The target was an anti-sigma factor antagonist from Kutzneria.

Target sequence: MTDPHSTLEVVREDEEHAVVVRVLGELDMATTPLLAQRLYEAESTVVPPTPVVLDLGRLRFIGSTGLALLIEHHRRCAELGIELRLVADHNAVLKPLHLTSLDTIFTVVPTMRQALDIEG

Starting minibinder sequence: SKEEELLVKIIKEARKEQGVKIEDLAKFLKKDPQKFLRSVFRLLIKNGVSKKEARKMVREFARILFLFYSEKGLKEGGAPIVIDVDGEQFVINN

Structure prediction before any mutation:
Amino acid sequence: MTDPHSTLEVVREDEEHAVVVRVLGELDMATTPLLAQRLYEAESTVVPPTPVVLDLGRLRFIGSTGLALLIEHHRRCAELGIELRLVADHNAVLKPLHLTSLDTIFTVVPTMRQALDIEG
Amino acid sequence: SKEEELLVKIIKEARKEQGVKIEDLAKFLKKDPQKFLRSVFRLLIKNGVSKKEARKMVREFARILFLFYSEKGLKEGGAPIVIDVDGEQFVINN
């Protein structure tokens, strides 16, 4: 459920081979709780080896609170035997990940098609 | 780019020297960015980067840090961040 004053929109779509969570807008201290709730729900309903795909392609901003959330849910997915796949192809997300080496921890692909074509 | 890949290597080395896990780097940088940036500068010098180039690289990395790890600095008019590296101050404004 989206807060009407939120700068973040989160849409869930269940695919045959993935649970997709799409994010649009800005992920910061004010909006991170919405995504946290939706990721928790997706992770609680997925049966391995089905992955959770987080589509960040329309995200205009991710702050440190948002990054911490991604790290936390990466750990939760690993504990549950679930793969978490990130979709992003733009510098607002890719450059901070690369400079901090978080791209060696996360599975990041440039398109939704690639995220859905990976058998996990 | 070559500059970016060198920064990645230096940041990794600086992180390892500080005993900071990859997943904890964001927290460490938010708490004490000066200490980390000074380590990055020193390691760039050790790897043959001139002082002029090293200051430029640290400035660009600091700008990325401010944007990425400061939720409101650049977007909401927060106070400028002053970083002192090798006797030179970098002011990062919103």

All structures and binding effects described here were computed; none were measured.

The first variant carried Y69E, at a binder loop position where tyrosine lay against target S64. In predicted binding, Y69E versus the starting design gave a large advantage to the variant. E69 hydrogen-bonded to target T65, while binder E23 drew back from target I71. A carboxylate able to accept a hydrogen bond probably suited this hydroxyl-bearing patch better than a bulky ring. The variant became the working design.

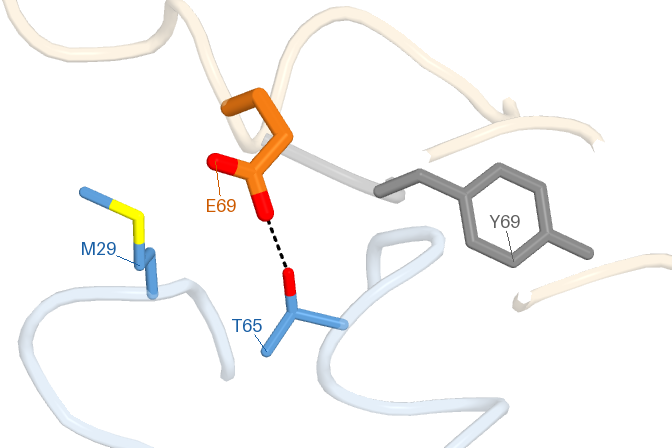
Y69E near target M29 and T65, with the old binder overlaid on the new pose, the old side chain gray, the new one orange and target residues blue. These views use one predicted model apiece and draw its polar contacts as dashes; the description keeps to bonds found in a majority of the models.

E4S/I22N changed binder E4 in helix 1, which rested on target H98, and I22 in helix 2, which nestled against target S101, L102 and I105. With both applied, predicted binding was greatly reduced, and they were dropped. The binder could not be placed reliably, so no new contacts could be read. Putting a polar amide on a largely hydrophobic patch was a plausible cause, although E4S may have contributed.

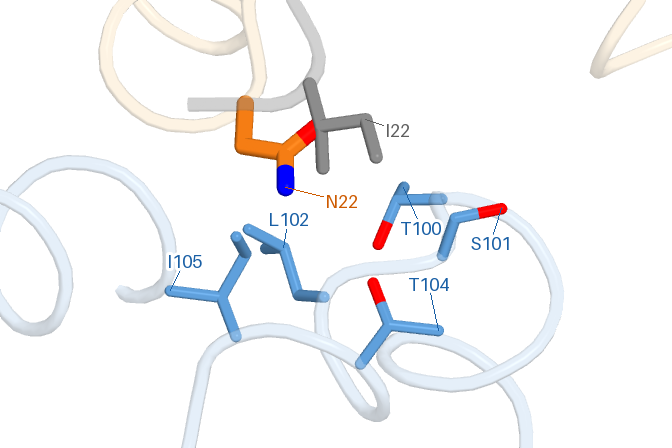
I22N overlaid on the earlier pose, beside target S101, L102 and I105.

In E23N/L65I, the replaced residues were binder E23 in helix 2, which grazed target I71 and L102, and L65 in helix 4, which contacted target P96 and T100 and shared a backbone hydrogen bond with target S64. The pair probably left the binder holding the target less tightly, and was not kept. N23 met target I71, and binder E60 gained a salt bridge to target K95, but I65 retained only target P96. Isoleucine branches close to the backbone, which may have spoiled the fit that leucine allowed.

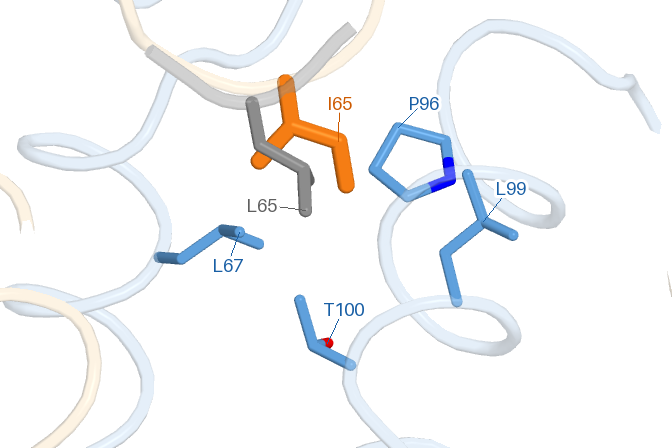
L65I among target L67, P96, L99 and T100.

E4R/E23R reversed the charges of binder E4, next to target H98, and E23, at the fringe of target I71 and L102. Following these mutations, the target was expected to be bound far worse than by the working design, which stayed unchanged. No dependable arrangement of the complex emerged. Either the length of the arginines or the shift toward positive charge could have been responsible.

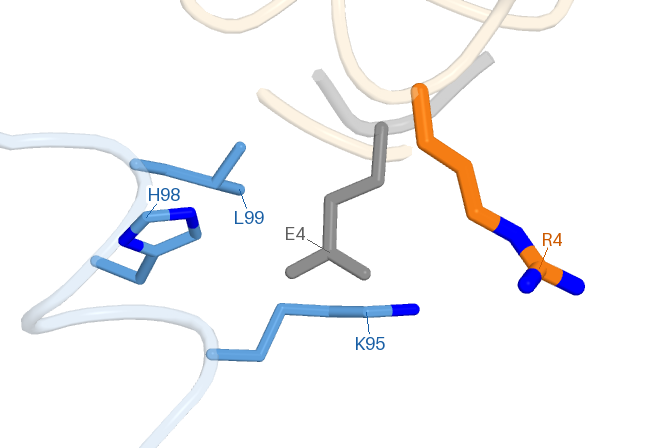
E4R superimposed on the earlier pose, near target K95, H98 and L99.

L65Q/E71V replaced binder L65, with its backbone bond to target S64 and packing against P96 and T100, and binder loop residue E71, which leaned on target D28 and F61. Upon this change, the complex was predicted to form much less readily, and the variant was discarded. Its placement was too uncertain to assign contacts. Together with the isoleucine result, this suggested that position 65 needed both the shape and the nonpolar character of leucine, though neither substitution was tested alone.

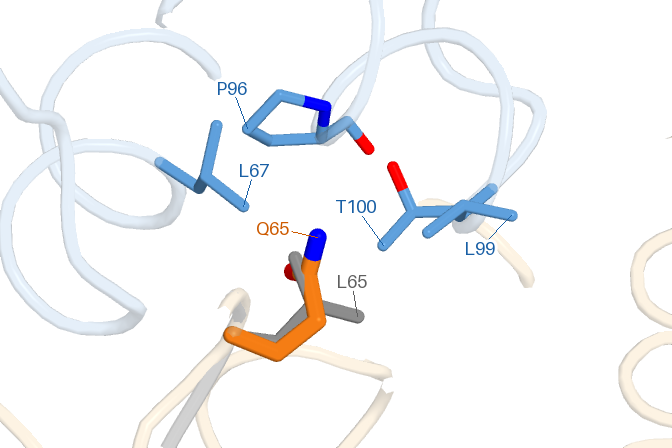
L65Q with target L67, P96, L99 and T100.

K30E/K75H altered two binder lysines: K30 in helix 2 only brushed target T65, while K75 in the loop formed salt bridges with target E26 and D28. Set against the working design, the variant had the advantage in computed binding. E30 settled against target S64 and T65, hydrogen-bonding to both the backbone and side chain of T65, whereas H75 made no persistent contact. The new polar interactions apparently outweighed the lost salt bridges, although the mutations' separate effects were unknown. Both were carried forward.

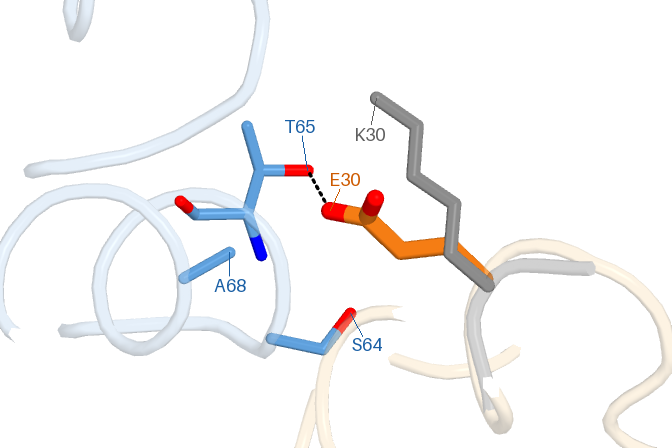
K30E beside target S64, T65 and A68.

Next came I11Y/E60D. Binder I11 in helix 1 sat against target L99, and E60 in helix 4 had no lasting target partner in this working design. With the pair applied, binding was presumably much weaker, going by the prediction, and neither mutation was retained. No trustworthy bound structure was obtained. Tyrosine may have been too large or too polar for the space beside target L99, but an effect of E60D could not be excluded.

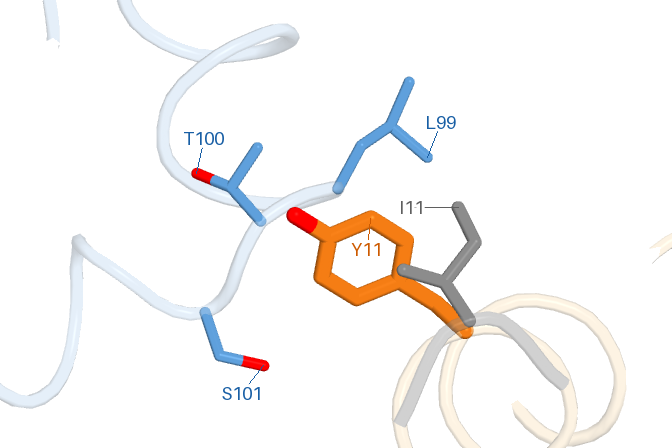
I11Y placed on the earlier pose, near target L99, T100 and S101.

A26P/F41Y involved binder A26 in helix 2, which touched target L67 and A68, and F41 in helix 3, which had no regular contact with the target. The mutations probably left the binder gripping more tightly, as modelled, and both entered the working design. P26 kept alanine's partners and added target S64 and I71, while Y41 stayed off the interface. Binder L67 also took over from F66 against target F61. Proline often strains a helix, but here its compact ring seemed to cover the target surface more fully. An indirect contribution from Y41 remained possible.

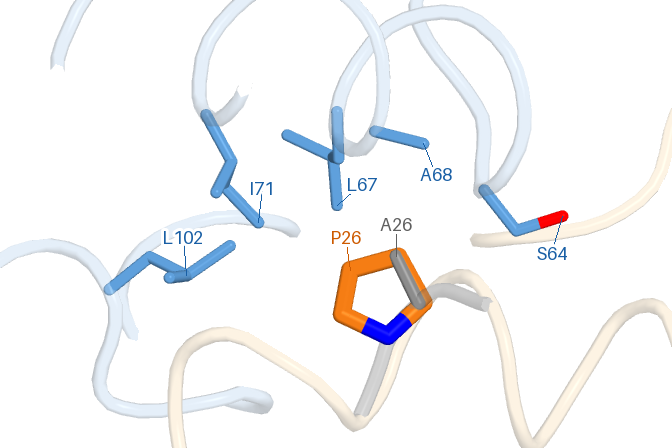
A26P with target S64, L67, A68 and I71.

E60D/F66V shortened binder E60, by now salt-bridged to target K95, and loop residue F66, which skimmed target F61 and S64. After these mutations, the target was predicted to be bound worse than by the working design, so they were set aside. Neither new residue held a target contact. Binder L65 lost target T100 and binder L67 lost target F61, although E23 gained target I71. Aspartate was perhaps too short to reach the lysine, and valine may have disturbed the neighbouring loop residues.

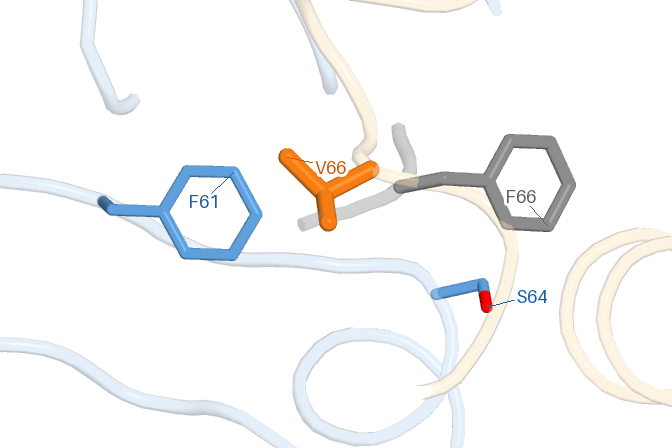
F66V near target F61 and S64.

G73E added a side chain at a binder loop glycine that had no stable contact with the target. Upon this mutation, the modelled complex formed less readily, and glycine was kept. E73 found no partner either. Binder F68 replaced L67 against target F61, and binder I22 picked up target I105. These contacts did not explain the decline; the loop may have relied on glycine's backbone freedom.

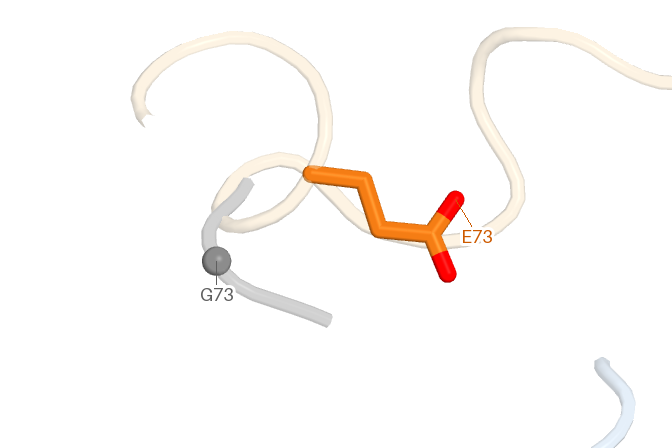
G73E with the old binder overlaid on the new pose and no target residue close enough to draw.

E30Q/H75K neutralized binder E30, which contacted target S64 and T65 and bonded to the T65 backbone, and restored lysine at the unengaged position 75. Between this variant and the working design, predicted binding was about a tie, and the working design stood. Q30 hydrogen-bonded to the backbone of target S64 instead, and K75 did not recover its salt bridges. Binder E69 gained target D28, while binder L67 left target F61. A negative charge at position 30 thus appeared dispensable.

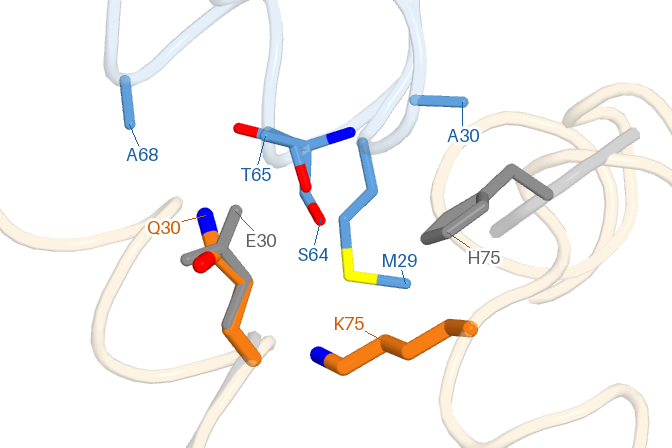
E30Q/H75K with target M29, A30, S64, T65 and A68.

I22P/P26S changed two sites in binder helix 2: I22, against target S101 and L102, and P26, against target S64, L67, A68 and I71. With these applied, computed binding was sharply reduced, and the variant was rejected. The binder shifted, with P22 keeping only target S101 and S26 only target S64. New contacts from binder E23 and E69 did not compensate. The likely cost was lost hydrophobic packing at both sites, possibly compounded by the change in where proline constrained the helix.

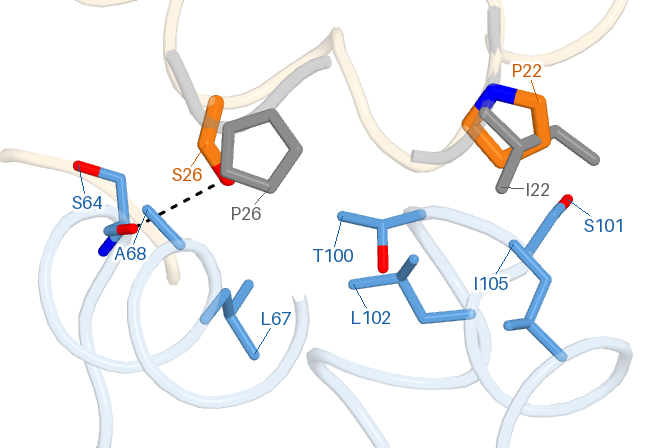
I22P/P26S near target S64, L67, A68, S101 and L102.

E4L/I22K exchanged binder E4, then lying against target K95 and H98, and I22, still on target S101 and L102. The prediction was that this left the binder attached far less tightly, and it was not pursued. In a shifted pose, L4 met target L99, while K22 touched target S101 and I105 and hydrogen-bonded to T104. Binder E30, L65 and L67 lost their packing with target S64, T100 and F61, respectively. Every replacement of I22 had accompanied a large predicted loss, suggesting a need for its aliphatic bulk, though each came with a second mutation.

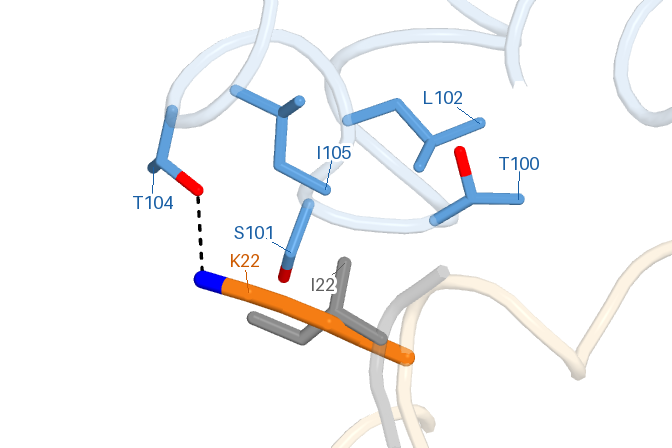
I22K among target S101, L102, T104 and I105.

E30F/K72E replaced binder E30, on target S64 and T65, and loop residue K72, which touched target E26 but sat near the like-charged target R60. Following this change, the target was expected to be bound about as well as by the working design, which was retained. F30 lay against target M29 and T65 without a hydrogen bond, E72 had no consistent contact, and binder I22 gained target I105. Aromatic packing may have made up for the lost bond, implying a fairly tolerant position 30.

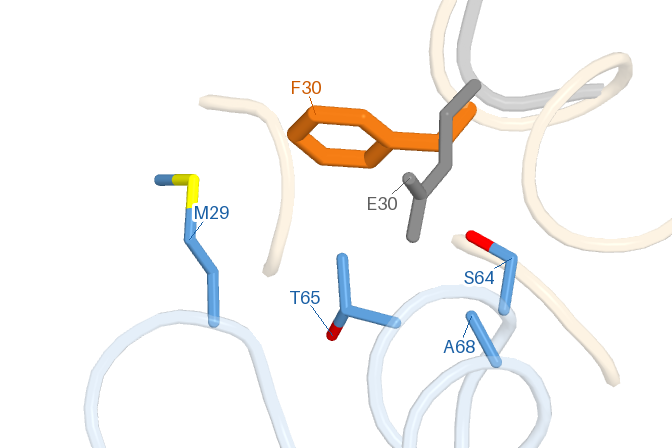
E30F beside target M29, S64, T65 and A68.

L67I/K72R made two conservative swaps in the binder loop, where L67 rested on target D28 and F61, and K72 on target E26. Upon these swaps, the complex was computed to form less readily, and neither was adopted. R72 made salt bridges with target E26 and D28, but I67 lost its hold on the target. Other variants had shed the packing between binder L67 and target F61 without a net penalty, so the contacts explained the result only in part. Added salt bridges evidently did not guarantee a gain.

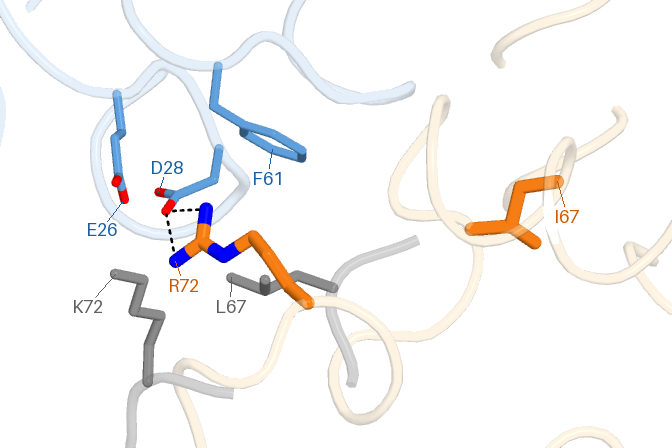
L67I/K72R near target E26, D28 and F61, with the old binder overlaid on the new pose.

I64F/H75W put large aromatic groups at binder I64 in helix 4, which spanned target K95, P96 and L99, and at H75, which lacked a steady partner. Comparing predicted binding gave the advantage to the working design, and it stayed in place. F64 kept target K95 and P96 but lost L99, and W75 remained unengaged. Binder F68 moved against target E26 and F61 as binder L67 withdrew, and E23 reached target I71. A flat ring probably fitted beside target L99 less well than isoleucine, although W75 could have shared the blame.

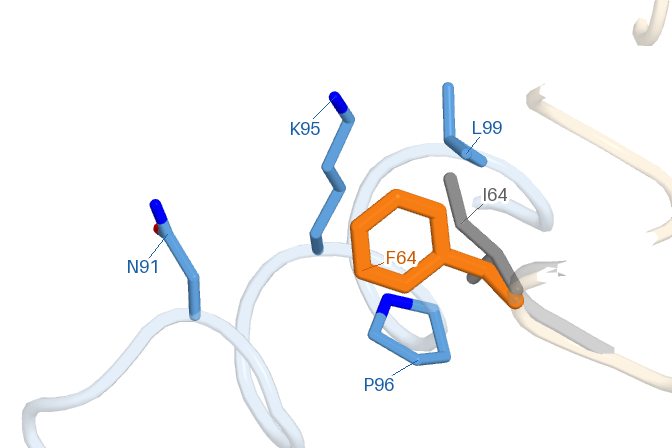
I64F with target N91, K95, P96 and L99.

E30Q/F66G changed binder E30, which lay on target S64 and T65 and bonded to the T65 backbone, and removed the F66 ring, which only glanced off target F61 and S64. With both applied, predicted binding was enhanced, and the variant became the working design. Q30 kept the packing and bonded to the backbone of target S64, while G66 lightly touched target F61 and G63. Binder L65 gained packing and further backbone hydrogen bonding with target S64, although binder L67 lost target F61 and E69 approached the like-charged target D28. Glycine may have let the end of helix 4 settle closer. E30Q had tied when paired with H75K, which hinted at a role for F66G without isolating it.

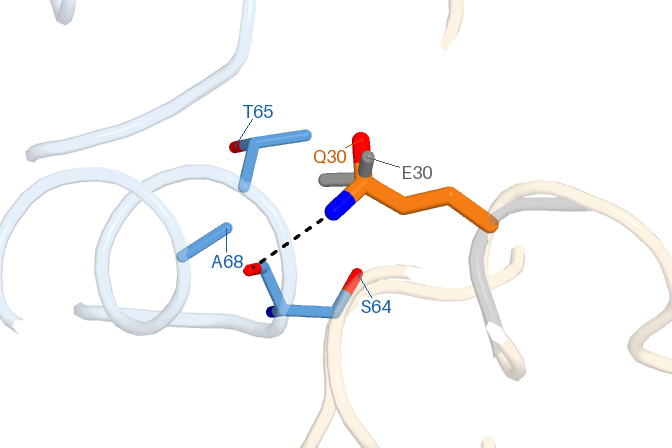
E30Q beside target S64, T65 and A68.

This was the best design overall, carrying A26P/K30Q/F41Y/F66G/Y69E/K75H relative to the start. It was predicted to bind far better than the starting design, and its interface was modelled with confidence.

Final sequence: SKEEELLVKIIKEARKEQGVKIEDLPKFLQKDPQKFLRSVYRLLIKNGVSKKEARKMVREFARILGLFESEKGLHEGGAPIVIDVDGEQFVINN

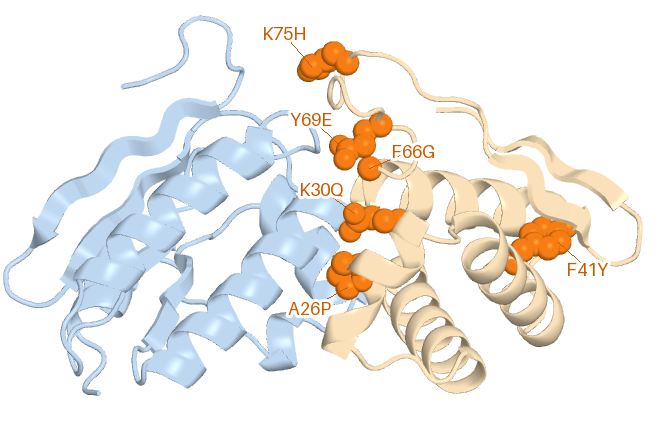
The whole final complex, with the target pale blue, the binder pale orange and side chains that differ from the start as orange spheres.

Taken together, the predictions favored hydrophobic coverage of target P96, L99, T100 and L102. Binder L7, V8, I11, F61 and I64 surrounded target L99, with E4 and E5 alongside at target H98, while binder I22, L25 and L65 covered the rest. Isoleucine at binder positions 11, 22 and 64 and leucine at 65 were preferred to every alternative tried, though always in paired mutations. A compact proline at 26 suited target L67, A68 and I71, and glutamate at 60 had the reach for target K95.

Around target S64 and T65, the predictions favored hydrogen bonding from binder E69, the only mutation to give a gain on its own, from the L65 backbone, and from glutamine or glutamate at the more tolerant position 30. The favored loop had glycine at 66 and 73, with L74 against target D28 and F61, and H75 finally hydrogen-bonded to target E26. The predictions argued against polar residues or proline at binder position 22, aromatic rings at 11 or 64, reshaping L65, and giving up close packing for extra salt bridges to target E26 and D28.